The target was a Bacteroidales protein containing a SecDF P1 head subdomain, and the sequence used may represent just one domain of it.

Target sequence: MKISTILFFCLLMTACMQTKSFHRTNGWYYVTSQTTDSLSQTPFLTVMDFDSLRLETDAFGHSVITGVFLQDKLPIWREATTKSVGKYIAFVFNDTVITAPQVNSPIESGCFQISNPHGYDLERIFRELQKEIDISRFGN

The site lay along a helix near the target's C-terminus, and the starting binder was a helical miniprotein of 63 residues.

Starting binder: MSREERYMQVLEDLYAYVRENPRNDEAWDALDESLDLLIAAKKKGSEAAAQAAVAIRDRILSQ

Folding the sequences together gives this model.
């Protein structure tokens, strides 16, 4: 029943986004080129894998989203960041790459940061991500 | 469609709307209010709260 609700929610989100057959789920993707122009076909972790998010200010006064993955997702995050050393990973929101940091070393904690180098409305992005999490948890 | 599936449909309809209409503050407030109502409906079995959430969704989507 709870698994069925999660699958139903995921399927509905995909169906609602199928205006062109290839809407991306919000989440973290591999960057498959030397630039940030190509992404893996599927995310390695999605917004449904987040435990929590916060909207914060970084040391330079810029807004950032910080987050924590669910504990059972930490091995995936560690493996993905290990495989990506010297490369990029990208956070995709509504088919838009919000940030694509270079990975300098494997990330052992389950913490991540979504910075805003392109000046998107990060407060609105945070509200949407938080609601996606809240709706997922309601369905469980 | 089960009760829980109907509740999820209300939330998914409103969420799709706010994603397409991100500057509509009324729609964001409606999603927040509907989530609170449906949490209460699920906890207490309140049909009145569920009907209120449905009415909110219908009002927003009819804009």
């Amino acid at each position: 029943m709870k698994i069925s609700t999660i699958l139903f929610f995921c399927l509905l989100m995909t169906a609602c986004m199928q205006t062109k057959s290839f809407h991306r789920t919000n989440g973290w993707y591999y960057v498959t080129s030397q630039t940030t122009d190509s992404l893996s076909q599927t995310p390695f972790l999605t917004v449904m894998d987040f435990d929590s998010l916060r909207l914060e200010t970084d040391a330079f006064g810029h807004s950032v989203i910080t987050g924590v993955f669910l504990q059972d997702k930490l091995p995936i995050w560690r493996e993905a960041t290990t495989k990506s050393v010297g490369k990029y990973i990208a956070f995709v929101f509504n088919d838009t790459v919000i940030t694509a940091p270079q990975v300098n070393s494997p990330i052992e904690s389950g913490c991540f940061q979504i910075s805003n180098p392109h000046g998107y409305d990060l407060e609105r992005i945070f509200r949407e991500l938080q609601k996606e999490i809240d709706i997922s948890r309601f369905g469980n | 469609m089960s009760r829980e599936e109907r509740y999820m449909q209300v939330l998914e309809d409103l969420y799709a709307y706010v994603r397409e209409n991100p500057r509509n503050d009324e729609a964001w407030d409606a999603l927040d209010e509907s989530l609170d109502l449906l949490i209460a409906a699920k906890k207490k079995g309140s049909e009145a709260a569920a009907q209120a959430a449905v009415a909110i969704r219908d009002r927003i989507l009819s804009q």

The site ran from a charged stretch (target R124, R127, E128, K131 and E132) to a nonpolar one (target I135, F138 and G139). Binder R19, P22, W28, L31 and D32 met the charged stretch, Y15 spanned both, and Y7, M8, L11, L35, L38, I39 and K42 gathered around target F138. Every structure and binding effect described here was computed by a predictive model, and none was measured. Each variant was made from, and compared with, the best design up to that point, called the working design.

## Variant 1: M8Q, E12N, D25M

M8Q and E12N in the binder's first helix, with D25M in its second, lowered predicted affinity sharply. M8 had rested against target F138 and G139, whereas E12 had no consistent partner and D25 only grazed target R127. The variant could not be placed reliably on the target. Putting a polar amide beside F138 was a plausible cause, though it was not tested alone.

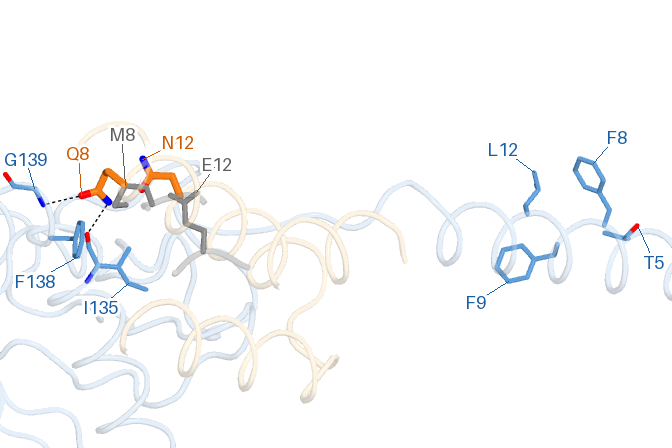
Binder edits M8Q and E12N with target residues including I135, F138 and G139; old side chains are gray, new ones orange and target residues blue. The close-ups each come from a single predicted structure, whose polar contacts are dashed; the discussion ignores those that don't recur across predictions.

## Variant 2: L31F, I39M

The modelled interaction got stronger with L31F and I39M, both in helix 2. L31 had touched only target K131, but the larger phenylalanine also reached D134 and I135. M39 lay against target F138, as isoleucine had. Elsewhere, binder E12 gained contact with target I135, and binder R19 exchanged a hydrogen bond to target N94 for one to the R124 backbone. The ring's wider coverage may explain the gain, although methionine could have contributed. Both edits entered the working design.

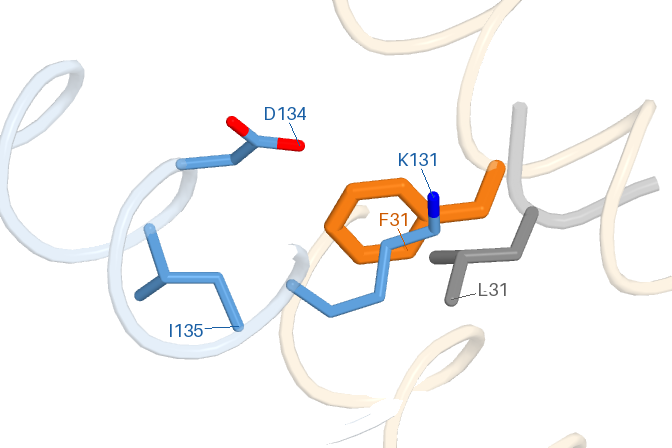
Binder edit L31F beside target K131, D134 and I135.

## Variant 3: E12D, E20H, L35A

Combining E12D, E20H and L35A made the modelled interaction much weaker. Binder L35 had covered target D134 and F138, E12 had touched target I135, and E20 had made no lasting contact. No dependable binding arrangement emerged. Alanine and aspartate are shorter than the residues they replaced, so either could have left a gap over the nonpolar stretch.

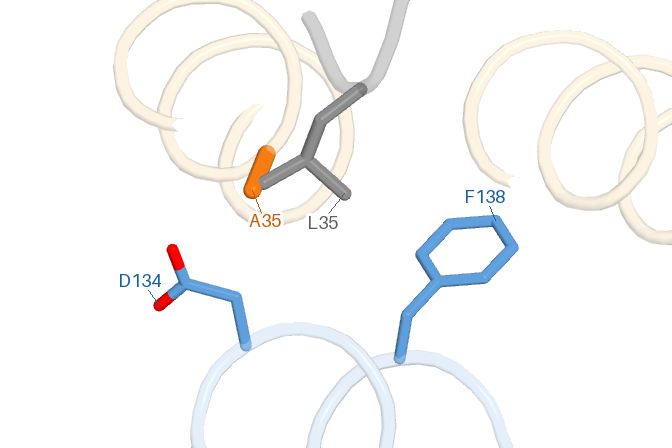
Binder edit L35A with target D134 and F138.

## Variant 4: F31L, L35Y

Predicted affinity was far lower after F31L and L35Y in helix 2. The two original side chains had together covered target K131, D134, I135 and F138, and the position of their replacements was uncertain. Leucine presumably gave up the reach of F31, while tyrosine may have been too bulky or polar for the space beside F138.

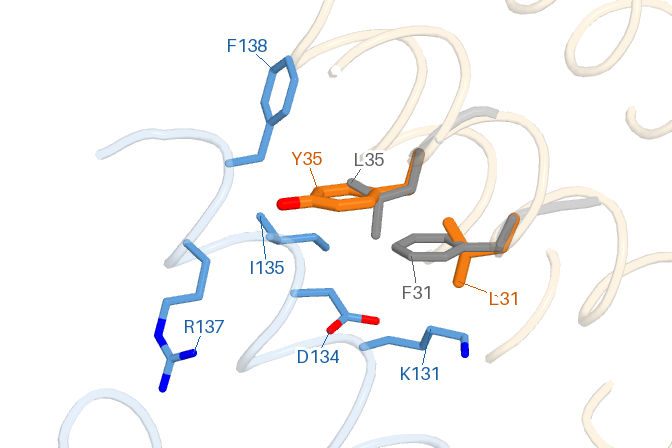
Binder edits L35Y and F31L, overlaid on the earlier complex, with target K131, D134, I135, R137 and F138.

## Variant 5: P22Y, K42F

P22Y in the loop after helix 1 and K42F in helix 2 greatly weakened the modelled interaction. P22 had sat against target R124, and at the opposite end K42 had both touched target F138 and hydrogen-bonded to its backbone. The variant had no well-defined placement. Phenylalanine's side chain cannot make that bond, and removing proline may also have loosened the loop.

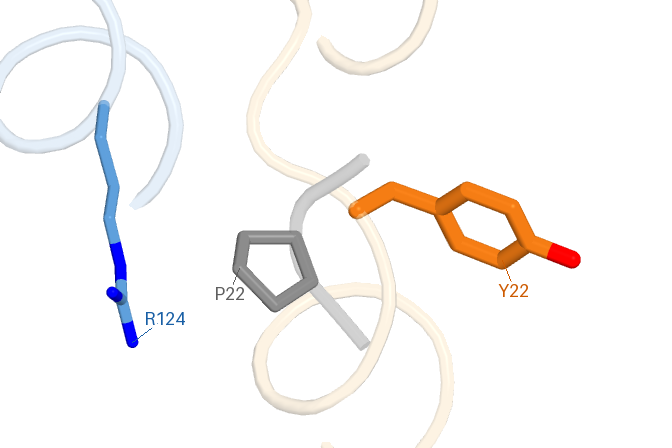
Binder edit P22Y near target R124, overlaid on the earlier complex.

## Variant 6: M8R, Y15S, F31L

With M8R, Y15S and F31L, predicted affinity fell steeply. All three original residues had touched target I135, and Y15 had also hydrogen-bonded to the backbone of target E128. The binder now sat differently: R8 formed a salt bridge with target E108, L31 met target T66 and C111, and S15 only brushed the surface nearby. Stripping so much nonpolar bulk from around I135 probably undermined the original fit.

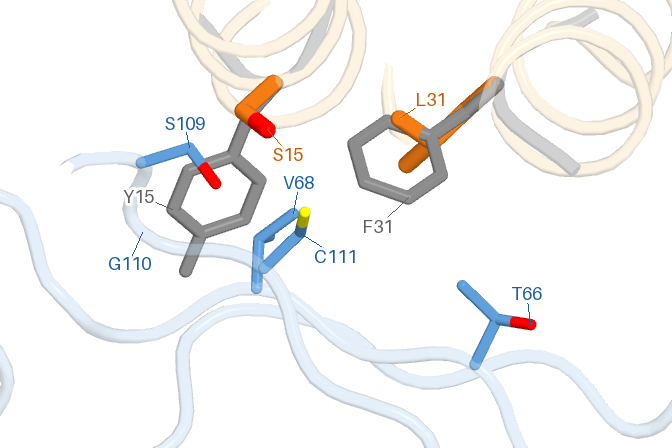
Binder edits Y15S and F31L, with the earlier binder superimposed on the variant, and target T66, V68, S109, G110 and C111.

## Variant 7: M8F, F31V

The pair M8F and F31V gave a much weaker modelled interaction. M8 had lain against target I135 and F138, and F31 against target K131, D134 and I135, but the new contacts could not be established. Both replacements were hydrophobic, which suggested that shape mattered too. Valine is short and less suited to a helix, while phenylalanine is less adaptable than methionine.

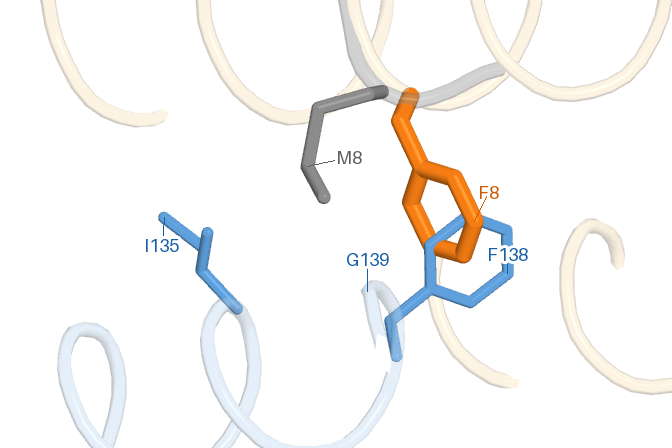
Binder edit M8F, overlaid on the earlier complex, with target I135, F138 and G139.

## Variant 8: Y15V, A50L

Y15V in helix 1 and A50L in helix 3 left predicted affinity far lower. Y15 had stretched across target E128, K131 and I135, while A50 had no regular contact with the target. The prediction did not settle on a binding geometry. Valine offers neither the ring nor the hydroxyl of tyrosine, making it the likelier cause, though L50 might have disturbed the binder's fold.

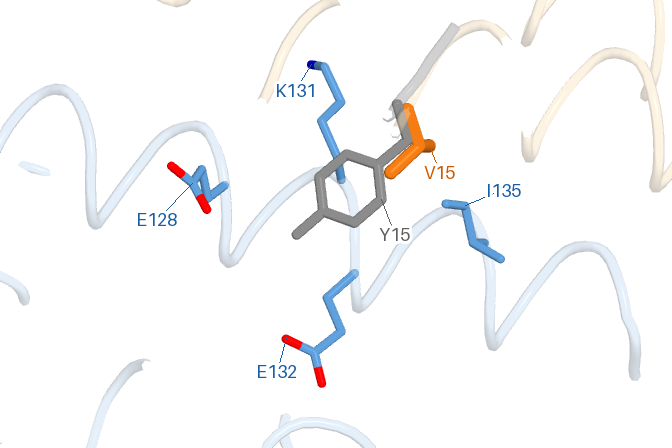
Binder edit Y15V, overlaid on the earlier complex, with target E128, K131, E132 and I135.

## Variant 9: Y15F, A40V, V54I

Y15F, A40V and V54I together raised predicted affinity. F15 lost the hydrogen bond to the backbone of target E128 but still lay across E128, K131 and I135. Set beside the serine and valine results, this suggested that the ring mattered more than the hydroxyl. Binder positions 40 and 54, in helices 2 and 3, made no persistent target contact before or after, so the contacts did not explain the gain. All three edits were carried forward.

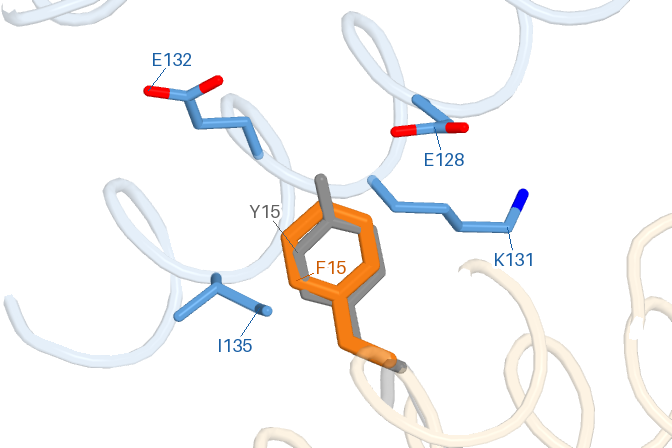
Binder edit Y15F with target E128, K131, E132 and I135.

## Variant 10: E12L, R23D

After E12L in helix 1 and R23D in the loop, the modelled interaction was stronger. L12 touched target I135 just as glutamate had, but offered it a hydrocarbon partner in place of a charged one. That match was a reasonable explanation. Binder position 23 stayed off the interface, although its charge reversal might have helped at a distance, given target R124 and R127. The working design took on both edits.

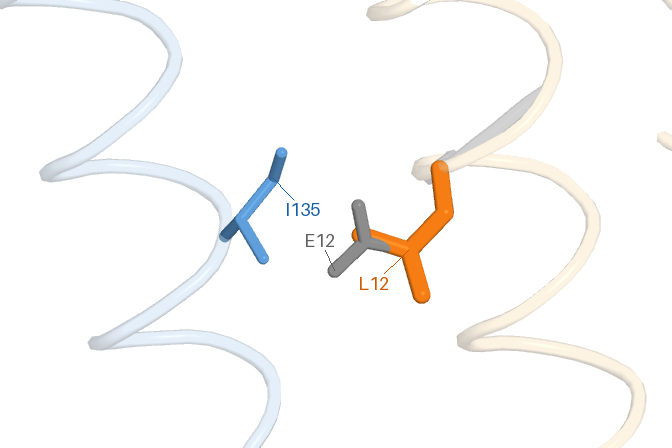
Binder edit E12L next to target I135.

## Variant 11: M8Q, F31L, M39L

Predicted affinity dropped a long way with M8Q, F31L and M39L. Q8 hydrogen-bonded to the backbone of target I135, but neither it nor L31 packed against that residue as their predecessors had. Q8 and L39 still touched target F138. Binder L11 picked up I135, while binder R19 lost its bond to target R124 and binder D25 lost a salt bridge with target R127. The new contacts apparently did not make up for those losses.

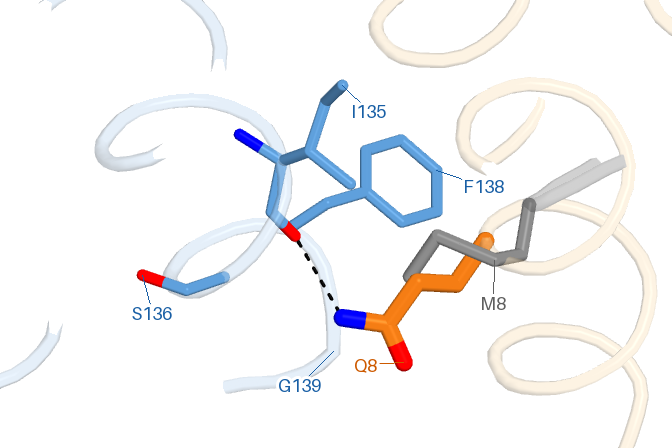
Binder edit M8Q with target I135, S136, F138 and G139.

## Variant 12: L38W, K42Q

The helix 2 edits L38W and K42Q weakened the modelled interaction severely. Both original residues had bordered target F138, with K42 also bonding to its backbone, and the variant could not be positioned with confidence. Tryptophan may have crowded the target's ring, or the shorter, neutral glutamine may have served its backbone less well.

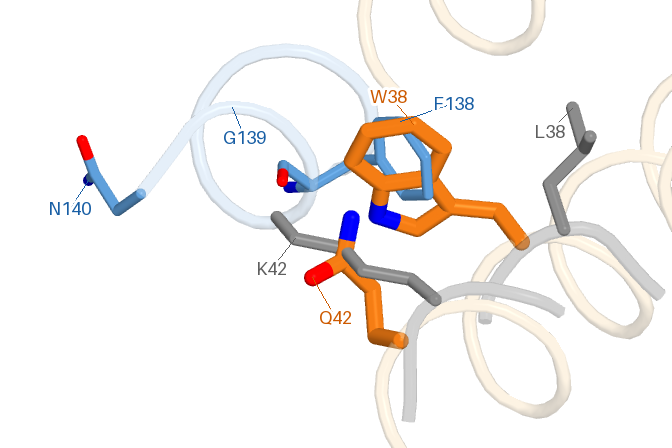
Binder edits L38W and K42Q, overlaid on the earlier complex, with target F138, G139 and N140.

## Variant 13: Y7W, L11K, D32Y

Y7W, L11K and D32Y produced a large fall in predicted affinity. Y7 and L11 had flanked target F138, and D32 had formed a salt bridge with target K131. No trustworthy set of new contacts emerged. Extra bulk at position 7, a charge in the nonpolar cluster at 11 and removal of the acid at 32 were all possible causes.

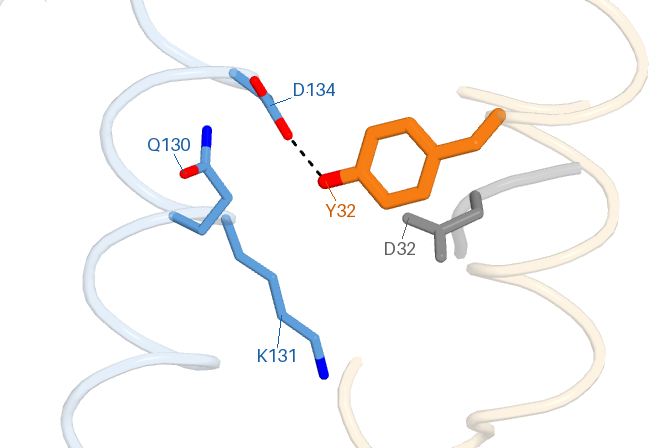
Binder edit D32Y with target Q130, K131 and D134.

## Variant 14: L11G, L12D

The modelled interaction became far weaker with L11G and L12D. These neighboring leucines had touched target F138 and I135 respectively, and without them the binder found no clear seat. Glycine removes the side chain and tends to destabilize helices, while aspartate brings a charge, so both packing and helix 1 itself may have suffered.

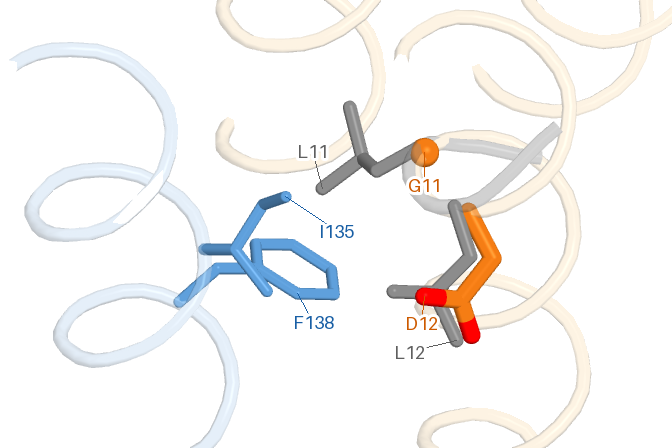
Binder edits L12D and L11G, overlaid on the earlier complex, with target I135 and F138.

## Variant 15: D32Y, L35K

Pairing D32Y with L35K lowered predicted affinity greatly. D32 had paired with target K131 while lying near the like-charged D134, and L35 had covered target D134 and F138. The variant's placement was unresolved. Any benefit from easing that repulsion was probably outweighed by giving up the salt bridge, bringing a charge next to F138, or both.

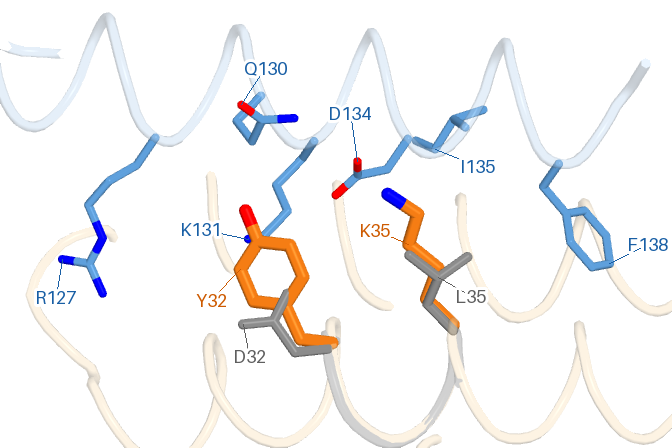
Binder edits D32Y and L35K, overlaid on the earlier complex, with target residues including K131, D134 and F138.

## Variant 16: D25T, D32P, M39E

Three edits along helix 2, D25T, D32P and M39E, made the modelled interaction much weaker. The salt bridges from D25 to target R127 and from D32 to target K131 disappeared, and neither replacement kept a stable contact. E39 still met target F138, but with a charged side chain. The missing ion pairs probably contributed, and proline may also have strained the helix.

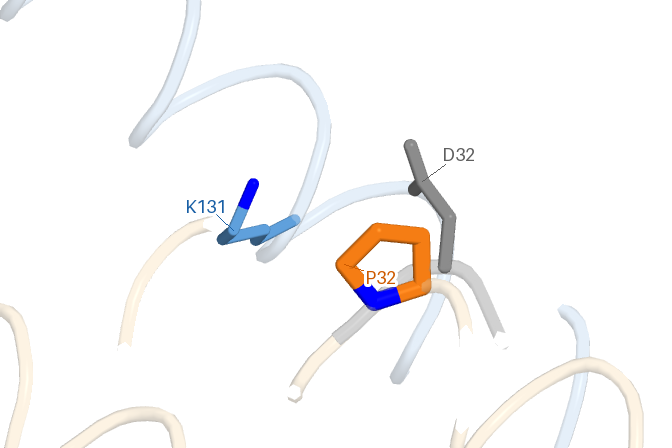
Binder edit D32P with target K131.

## Variant 17: Y7H, R19K, F31K

Predicted affinity was much lower with Y7H, R19K and F31K. Y7 had touched target F138, R19 had engaged target R124 and E128, and F31 had covered target K131 and I135. The resulting complex was too uncertain to interpret. A lysine facing target K131 could have been repelled, but the other edits may have shared the blame.

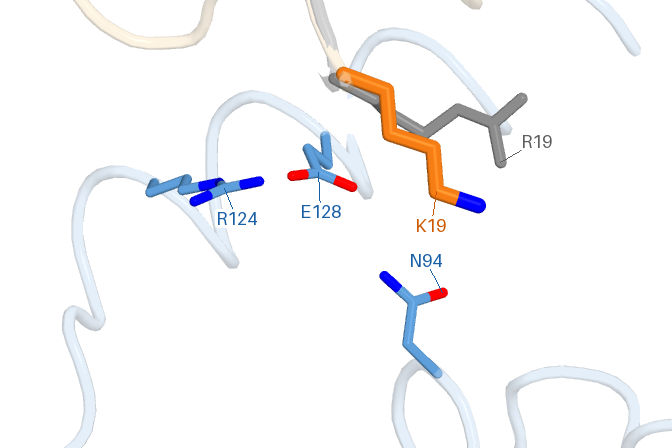
Binder edit R19K, overlaid on the earlier complex, with target N94, R124 and E128.

## Variant 18: R19K, P22I

R19K and P22I brought a large weakening of the modelled interaction. The binder shifted, and K19 only skimmed target N94 and E128, without arginine's hydrogen bond to the R124 backbone. I22 still touched target R124. Positive charge alone therefore seemed insufficient at position 19, although replacing the loop's rigid proline could also have caused the shift.

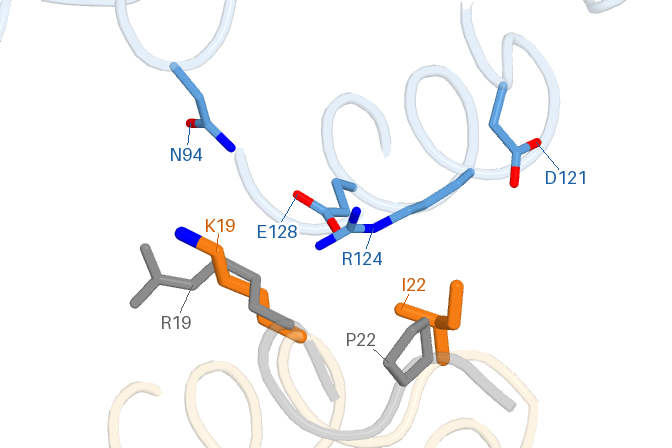
Binder edits R19K and P22I with target N94, D121, R124 and E128.

## The final design and what the target favors

The best design was variant 10, which carried E12L, Y15F, R23D, L31F, I39M, A40V and V54I. Its predicted affinity was far higher than that of the starting binder, and its interface was modelled with confidence.

Final binder: MSREERYMQVLLDLFAYVRENPDNDEAWDAFDESLDLLMVAKKKGSEAAAQAAIAIRDRILSQ

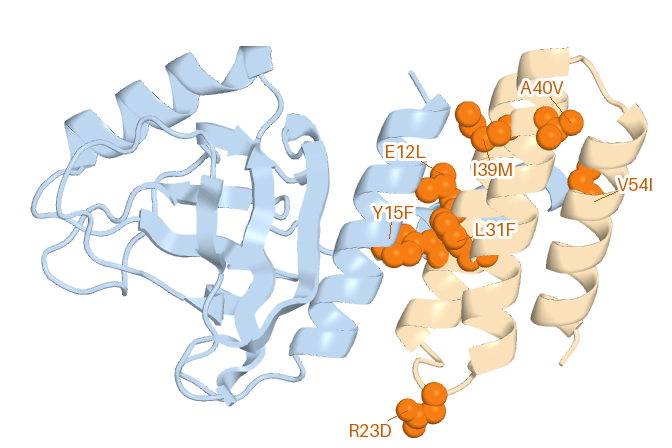
The whole final complex, with the target pale blue, the binder pale orange and side chains that differ from the start as orange spheres.

Because every variant combined edits, the preferences at single positions remained inferences. The predictions favored a largely nonpolar enclosure for target F138, built from binder Y7, M8, L11, L35, L38 and M39, with K42 bonding to the target backbone. Around target I135 they favored binder M8, a leucine at 12, and phenylalanines at 15 and 31 whose rings also lay along target K131.

At the charged end, the favored design had acids at binder positions 25 and 32 paired with target R127 and K131. Binder R19 and P22 engaged target R124, and binder W28, which was never edited, lay across target R127, E128 and K131.

The predictions disfavored variants that put polar or charged residues into the nonpolar cluster, shrank the rings at 15 or 31, added bulkier aromatics around target F138, or removed the salt bridges. They also went against those that replaced binder R19, P22 or K42, or placed glycine or proline within the contacting helices.